A nanobody against a pyridoxamine 5'-phosphate oxidase-like protein

The starting design was a 119-residue nanobody set against the pyridoxamine 5'-phosphate oxidase-like protein of Modestobacter roseus, covering a helix and the strands beside it. All structures and outcomes here were predicted, not measured.

Target sequence: MSPTGAGREPEALRAPECLRLLGTRDVGRIAFTAGALPVLQPVSYLLSGQELLVPVDARSELADAARAAVLALQVDDVDADGRTGWDVTVLGPSRLVHDPDQVARLDRWGVRPWFPATRHCYVMLRAATLSGRRLRTGPAPRPSTGTTSVPIWAR

Starting nanobody: EVQLLESGGGLVQPGGSLRLSCAASGRTSGIIIMAWFRQAPGKERELVSEIMSSGYTYYADSVKGRFTISRDNSKNTLYLQMNSLKPEDTAVYYCNAFVSYDDGASDYWGQGTLVTVSS

Modelled complex:
Amino acid sequence: MSPTGAGREPEALRAPECLRLLGTRDVGRIAFTAGALPVLQPVSYLLSGQELLVPVDARSELADAARAAVLALQVDDVDADGRTGWDVTVLGPSRLVHDPDQVARLDRWGVRPWFPATRHCYVMLRAATLSGRRLRTGPAPRPSTGTTSVPIWAR
Amino acid sequence: EVQLLESGGGLVQPGGSLRLSCAASGRTSGIIIMAWFRQAPGKERELVSEIMSSGYTYYADSVKGRFTISRDNSKNTLYLQMNSLKPEDTAVYYCNAFVSYDDGASDYWGQGTLVTVSS
Repeated sequence: MSPTGAGREPEALRAPECLRLLGTRDVGRIAFTAGALPVLQPVSYLLSGQELLVPVDARSELADAARAAVLALQVDDVDADGRTGWDVTVLGPSRLVHDPDQVARLDRWGVRPWFPATRHCYVMLRAATLSGRRLRTGPAPRPSTGTTSVPIWAR
Repeated sequence: EVQLLESGGGLVQPGGSLRLSCAASGRTSGIIIMAWFRQAPGKERELVSEIMSSGYTYYADSVKGRFTISRDNSKNTLYLQMNSLKPEDTAVYYCNAFVSYDDGASDYWGQGTLVTVSS
């Protein structure tokens, strides 16, 4: 822990800014339950309206978990050297799109599964609850020339 | 349910312009993609243009550079500006919405509006 990182309070982001930031990225981390255990994995996504389109392997544990669940997806852009950046968390209901004609239509938009898949479907995650935080440089910013500590966190 | 209502079709001379509108109502928060399709007599329905809620657009090669799709999110209205019209553009134009609901995704269609390009 560095003393020069003192005094940072994350700024809470309002929902419109959370949506805007989600639209600037294309990879996030999705949280789900498999075998009664929490799982986190990277996923590609595309935001359209208040839906996140997440292509996944149709046979994956994530596809099984997402059929009718509430899932969380977090996206960030953090700079460990400057200890700045933002994160946005989506919480909402999920479901699958696996009809071949519907999958082909969504494929036109160019989002590909993060991990290669022989056959994919789409997890549709509704951005029902949006929360986000932004951390800015404190009063005495650190030089960014060395390895520095991990990203920010809320208390 | 989403309901779609097209307007703006009509008779126009080659080289002319028309602007189609499609008003969406009902449960519009689930709309992912809105699109214009067209069907000429004796032919299959074909995609003309589509737009994601995020703003990304697609155009069929036959209309690229002549047609412009746009959406007014505050009015839930989709537009198609058609310029430099040709007789080959004669068709019934359908508004389409691809909508994500709890039990899957569904397509919703308007009734269609006729565009005739003729001397």

Numbering runs sequentially along each chain, with no antibody scheme. On the helical side, the target's R105 met the nanobody's E50, N96, F98 and D107, while the target's W109 lay against I33, E50, M52 and Y56. On the strand side, the nanobody's I32 and S53 made backbone hydrogen bonds to the target's S48, and its S100 reached E51 and R95. Each mutant was built on the best design so far, the incumbent, and judged against it.

The predicted effect of S54Q, in CDR2, was an improvement in binding. The serine had only grazed the target's L47, S48 and G49. Glutamine packed against L47 and S48 and hydrogen-bonded to the G49 backbone, so its extra reach probably closed a gap at the end of that strand. This mutant became the incumbent.

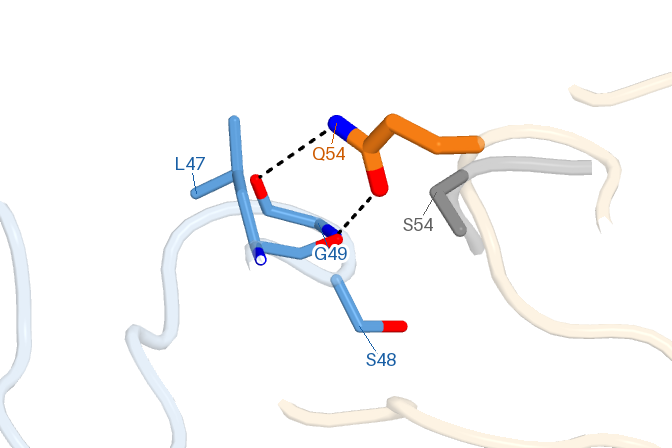
S54Q beside the target's L47, S48 and G49, with the old side chain in gray, the new one in orange and target residues in blue. These views use one predicted model apiece and draw its polar contacts as dashes; some don't hold up in repeat predictions, and the text doesn't count them.

The G104N mutant, altered in CDR3, was seemingly a weaker binder when modelled with the target. Glycine had brushed the target's R95, whereas asparagine made no consistent contact. So small a loss hardly explained the result, though the loop may have needed glycine's backbone freedom. Glycine stayed.

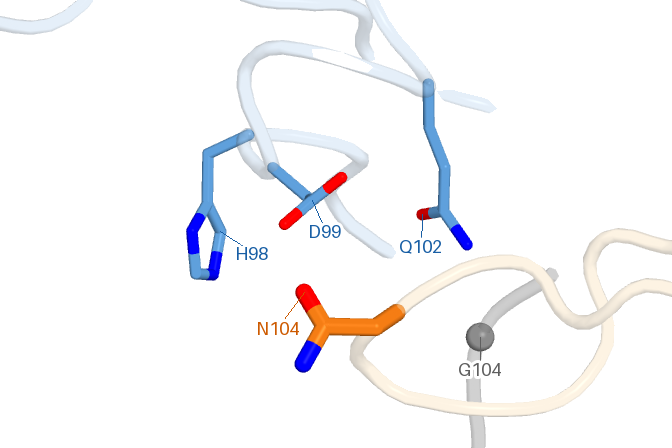
G104N with the target's H98, D99 and Q102.

According to the model, I32Y in CDR1 likely diminished binding by a wide margin. Isoleucine had rested on the target's E51 and made a backbone hydrogen bond to S48. Tyrosine packed against S48, E51 and M124, and the nanobody's S100 also reached M124, but that hydrogen bond was gone. I suspect the ring was too bulky to let the loop seat properly against the strands. The mutation was dropped.

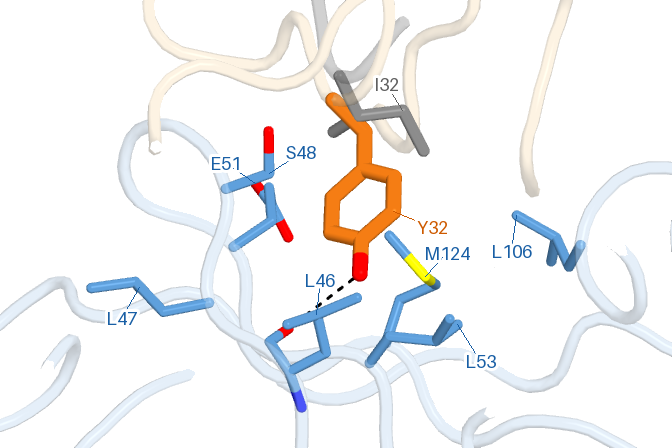
I32Y among target residues including S48, E51, L53 and M124.

Y56F, in CDR2, gave essentially no change in predicted binding. Either ring lay against the target's L46 and W109, suggesting that the hydroxyl added little on this hydrophobic patch. Elsewhere, the nanobody's S100 gained a backbone hydrogen bond to the target's R126, and the nanobody's L47 lost contact with the target's R108. The incumbent kept its tyrosine.

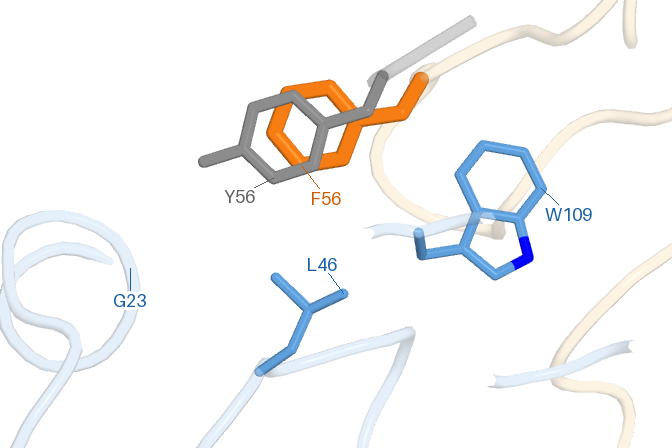
Y56F with the target's G23, L46 and W109.

Within CDR3, S100F did not appreciably alter the computed affinity. Serine had touched the target's E51 and hydrogen-bonded to R95, while phenylalanine spread across E51, R95, V97 and M124. A backbone hydrogen bond to R95 also passed from the nanobody's Y101 to D102. The broader packing may simply have offset the loss of serine's polar contact, and the mutation was not kept.

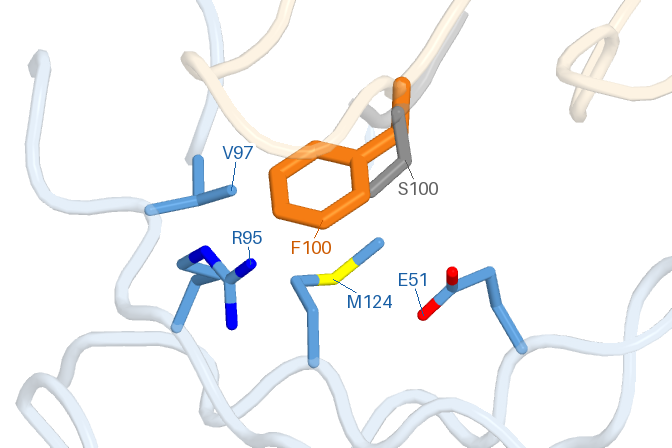
S100F with the target's E51, R95, V97 and M124.

Judged against the incumbent, Y58N in CDR2 improved predicted binding. Tyrosine had leaned on the target's R108 and W109. Asparagine still touched W109 and now hydrogen-bonded to the R108 backbone. Carbonyls near the end of a helix often have a hydrogen bond to spare, which may be why a short amide suited this spot. The new incumbent carried S54Q and Y58N.

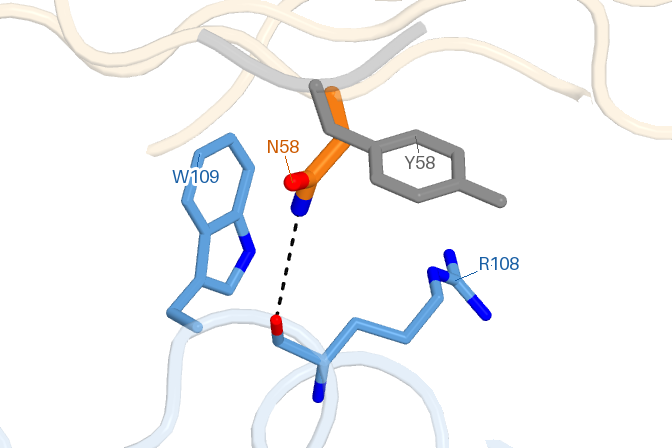
Y58N beside the target's R108 and W109.

Modelled in the complex, the CDR3 mutant Y101T appeared to be a stronger binder. Both residues made a backbone hydrogen bond to the target's R95, and the neighbouring S100 actually lost its own bond to that arginine, so the contacts did not account for the gain. A beta-branched residue might have favored the local backbone shape, but that is a guess. Y101T joined the incumbent.

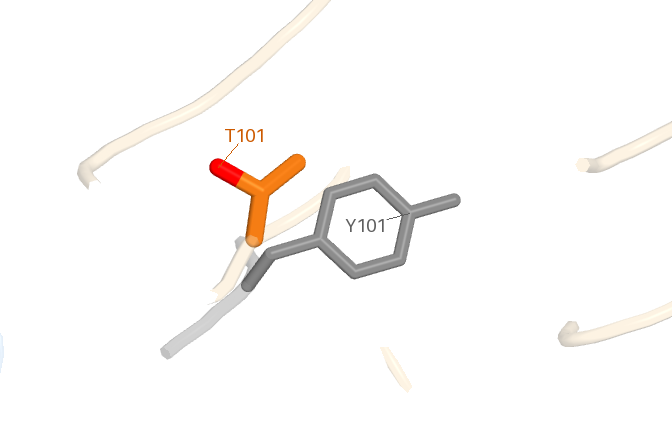
Y101T, with no target residue near enough to be drawn.

By the model's account, M52L in CDR2 likely had no effect on binding. Leucine sat against the target's L46, S48 and W109 just as methionine had. Two hydrophobic side chains of similar size apparently filled the space equally well, and methionine remained.

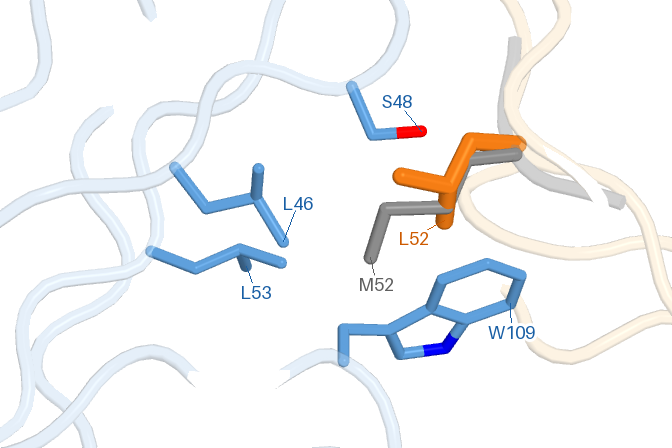
M52L with the target's L46, S48, L53 and W109.

D107E, in the nanobody's CDR3, brought no real change in expected binding. Both acids formed a salt bridge with the target's R105, and in the mutant the nanobody's S100 recovered its hydrogen bond to R95. The flexible arginine could presumably accommodate the extra methylene. The incumbent stood.

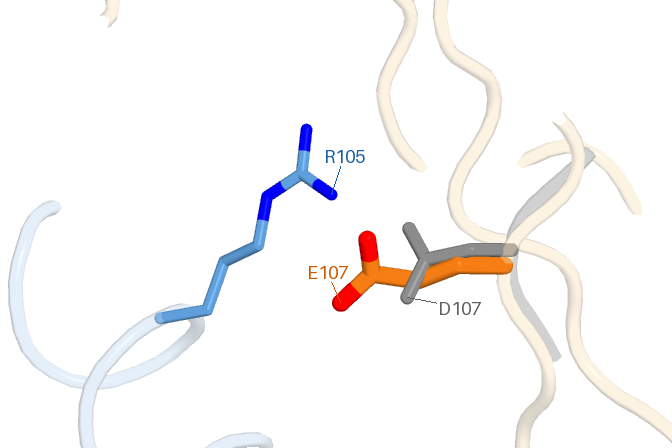
The nanobody's D107E mutation beside the target's R105.

In CDR2, I51K left the predicted affinity about where it was. Isoleucine and lysine alike made only glancing contact with the target's W109. The position seemed too peripheral for even a new charge to register, and the mutation was not taken up.

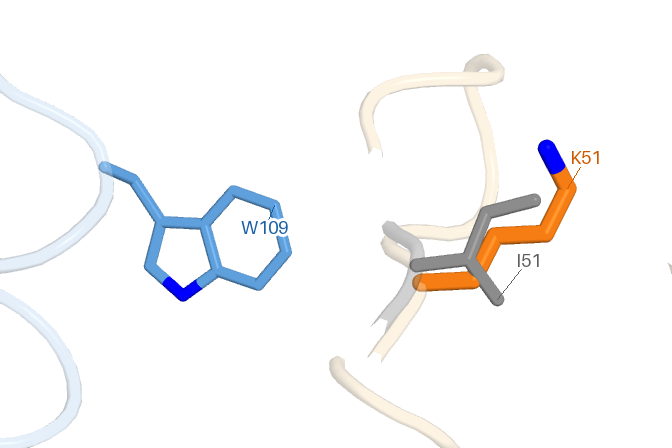
I51K with the target's W109.

The computed effect of S106A, in CDR3, was neutral. Serine had scarcely reached the target's Q102, and alanine did the same, so the hydroxyl was probably doing little at the interface. Serine was retained.

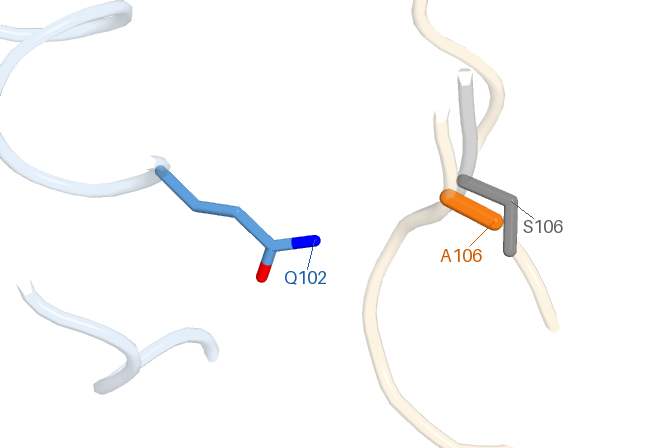
S106A with the target's Q102.

G104N, modelled again now that Y58N and Y101T were in place, was seemingly a weaker binder than the incumbent. Here glycine had lightly touched the target's R95, L96, V97 and M124. Asparagine only brushed R95, although the nanobody's S100 regained its hydrogen bond to that residue. A setback in both backgrounds suggested a local preference for glycine, and the mutation was again discarded.

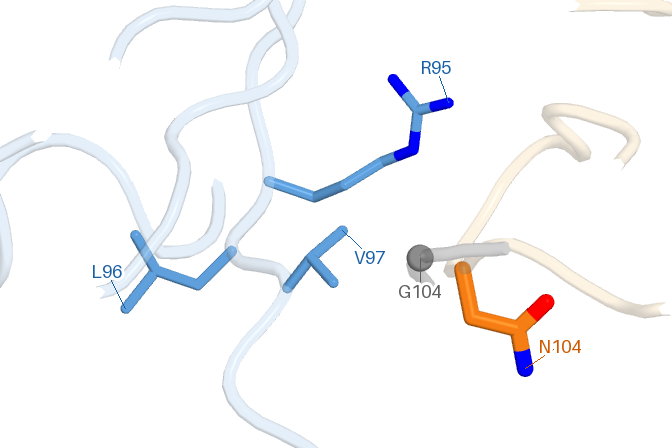
G104N with the target's R95, L96 and V97.

From what the model said, E50K in CDR2 likely diminished binding severely. Glutamate had formed salt bridges with the target's R105 and R108 while resting on W109. Lysine kept the W109 contact and hydrogen-bonded to the target backbone at R105 and D107, but the salt bridges were lost. The nanobody's I33 also shifted from R105 to L106, and its N58 came away from W109. Putting a positive charge where an acid had paired with the arginines was the probable cause, and glutamate stayed.

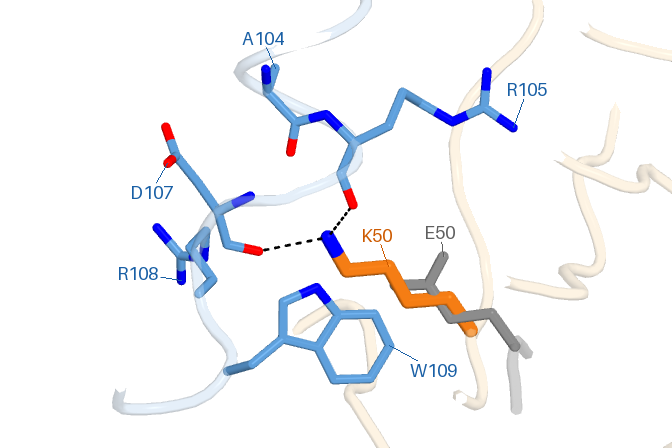
E50K with the target's A104, R105, D107, R108 and W109.

I32R, in CDR1, gave a far worse predicted binder. Arginine preserved the backbone hydrogen bond to the target's S48, packed against S48 and E51, and even formed a salt bridge with E51. However, it gave up isoleucine's hydrophobic contacts with L53 and M124. Other nanobody residues suffered too: S53 lost its backbone bond to S48, I33 its packing against R105, and S100 its packing against E51. As with tyrosine, a larger side chain seemed to unsettle a close fit. The incumbent was unchanged.

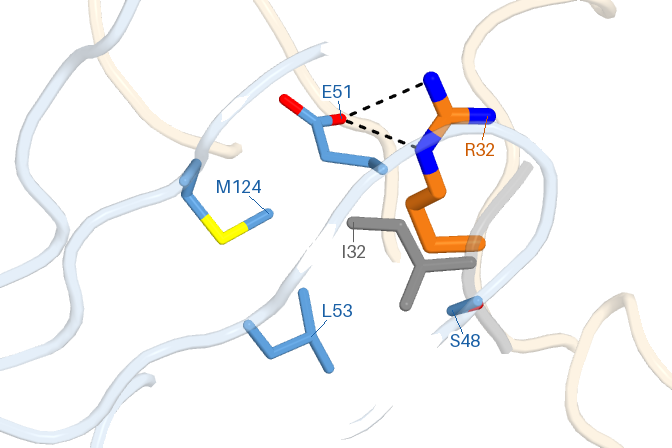
I32R with the target's S48, E51, L53 and M124.

Within CDR3, F98W made little difference to the modelled affinity. Tryptophan covered the target's Q102, R105 and L106, as phenylalanine had. The nanobody's I32 picked up E51, and the target's R126 gained a backbone hydrogen bond with T101 and a salt bridge with D102, all without net benefit. This face of the helix apparently accepted either ring, and phenylalanine was kept.

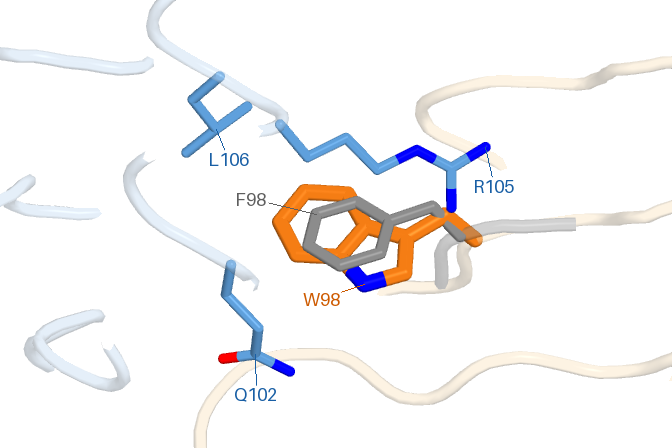
F98W with the target's Q102, R105 and L106.

The effect of G104K, in CDR3, was a reduction in predicted binding. Of glycine's faint contacts with the target's R95, L96, V97 and M124, lysine retained only R95. The nanobody's I32 traded M124 for packing against S48 and E51, and S100 regained its hydrogen bond to R95. Since neutral asparagine had also done poorly, the trouble was more plausibly the loss of glycine's small size or flexibility than the charge. The mutation was set aside.

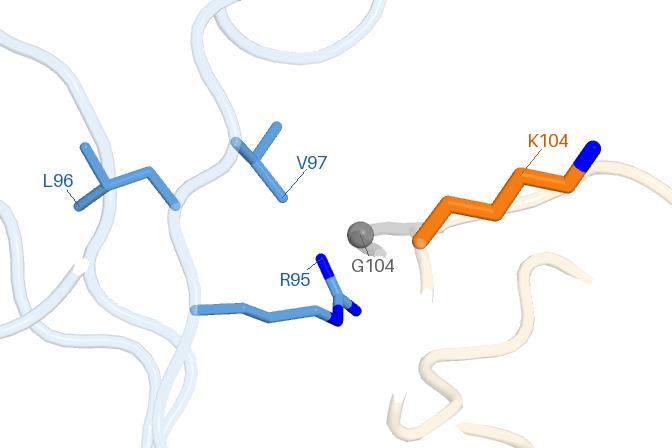
G104K with the target's R95, L96 and V97.

The best design overall carried S54Q, Y58N and Y101T. It was predicted to be a far better binder than the starting nanobody, and its interface was modelled with confidence.

Final nanobody: EVQLLESGGGLVQPGGSLRLSCAASGRTSGIIIMAWFRQAPGKERELVSEIMSQGYTNYADSVKGRFTISRDNSKNTLYLQMNSLKPEDTAVYYCNAFVSTDDGASDYWGQGTLVTVSS

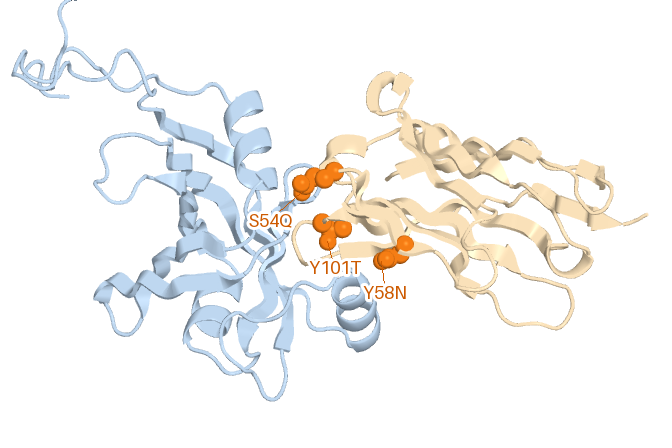
The whole final complex, with the target in pale blue, the nanobody in pale orange and the side chains changed by S54Q, Y58N and Y101T as orange spheres.

Against the target's helix, the predictions favored a binder with acids facing the arginines: E50 toward R105 and R108, and either aspartate or glutamate at position 107 toward R105. Around these lay hydrophobic packing that tolerated conservative swaps, with methionine or leucine at 52 and tyrosine or phenylalanine at 56 against the target's L46 and W109, and phenylalanine or tryptophan at 98 on the helix. The predicted gains came from amides that reached the target backbone, glutamine at 54 and asparagine at 58, and, less explicably, from threonine at 101.

Against the strands, the predictions favored a compact binder surface, with isoleucine at 32, its backbone bond to the target's S48 intact, and glycine at 104. They argued against bulky replacements at 32, a side chain at 104 and a positive charge at 50, and they warned that a new contact need not repay the loss of those already holding the interface together.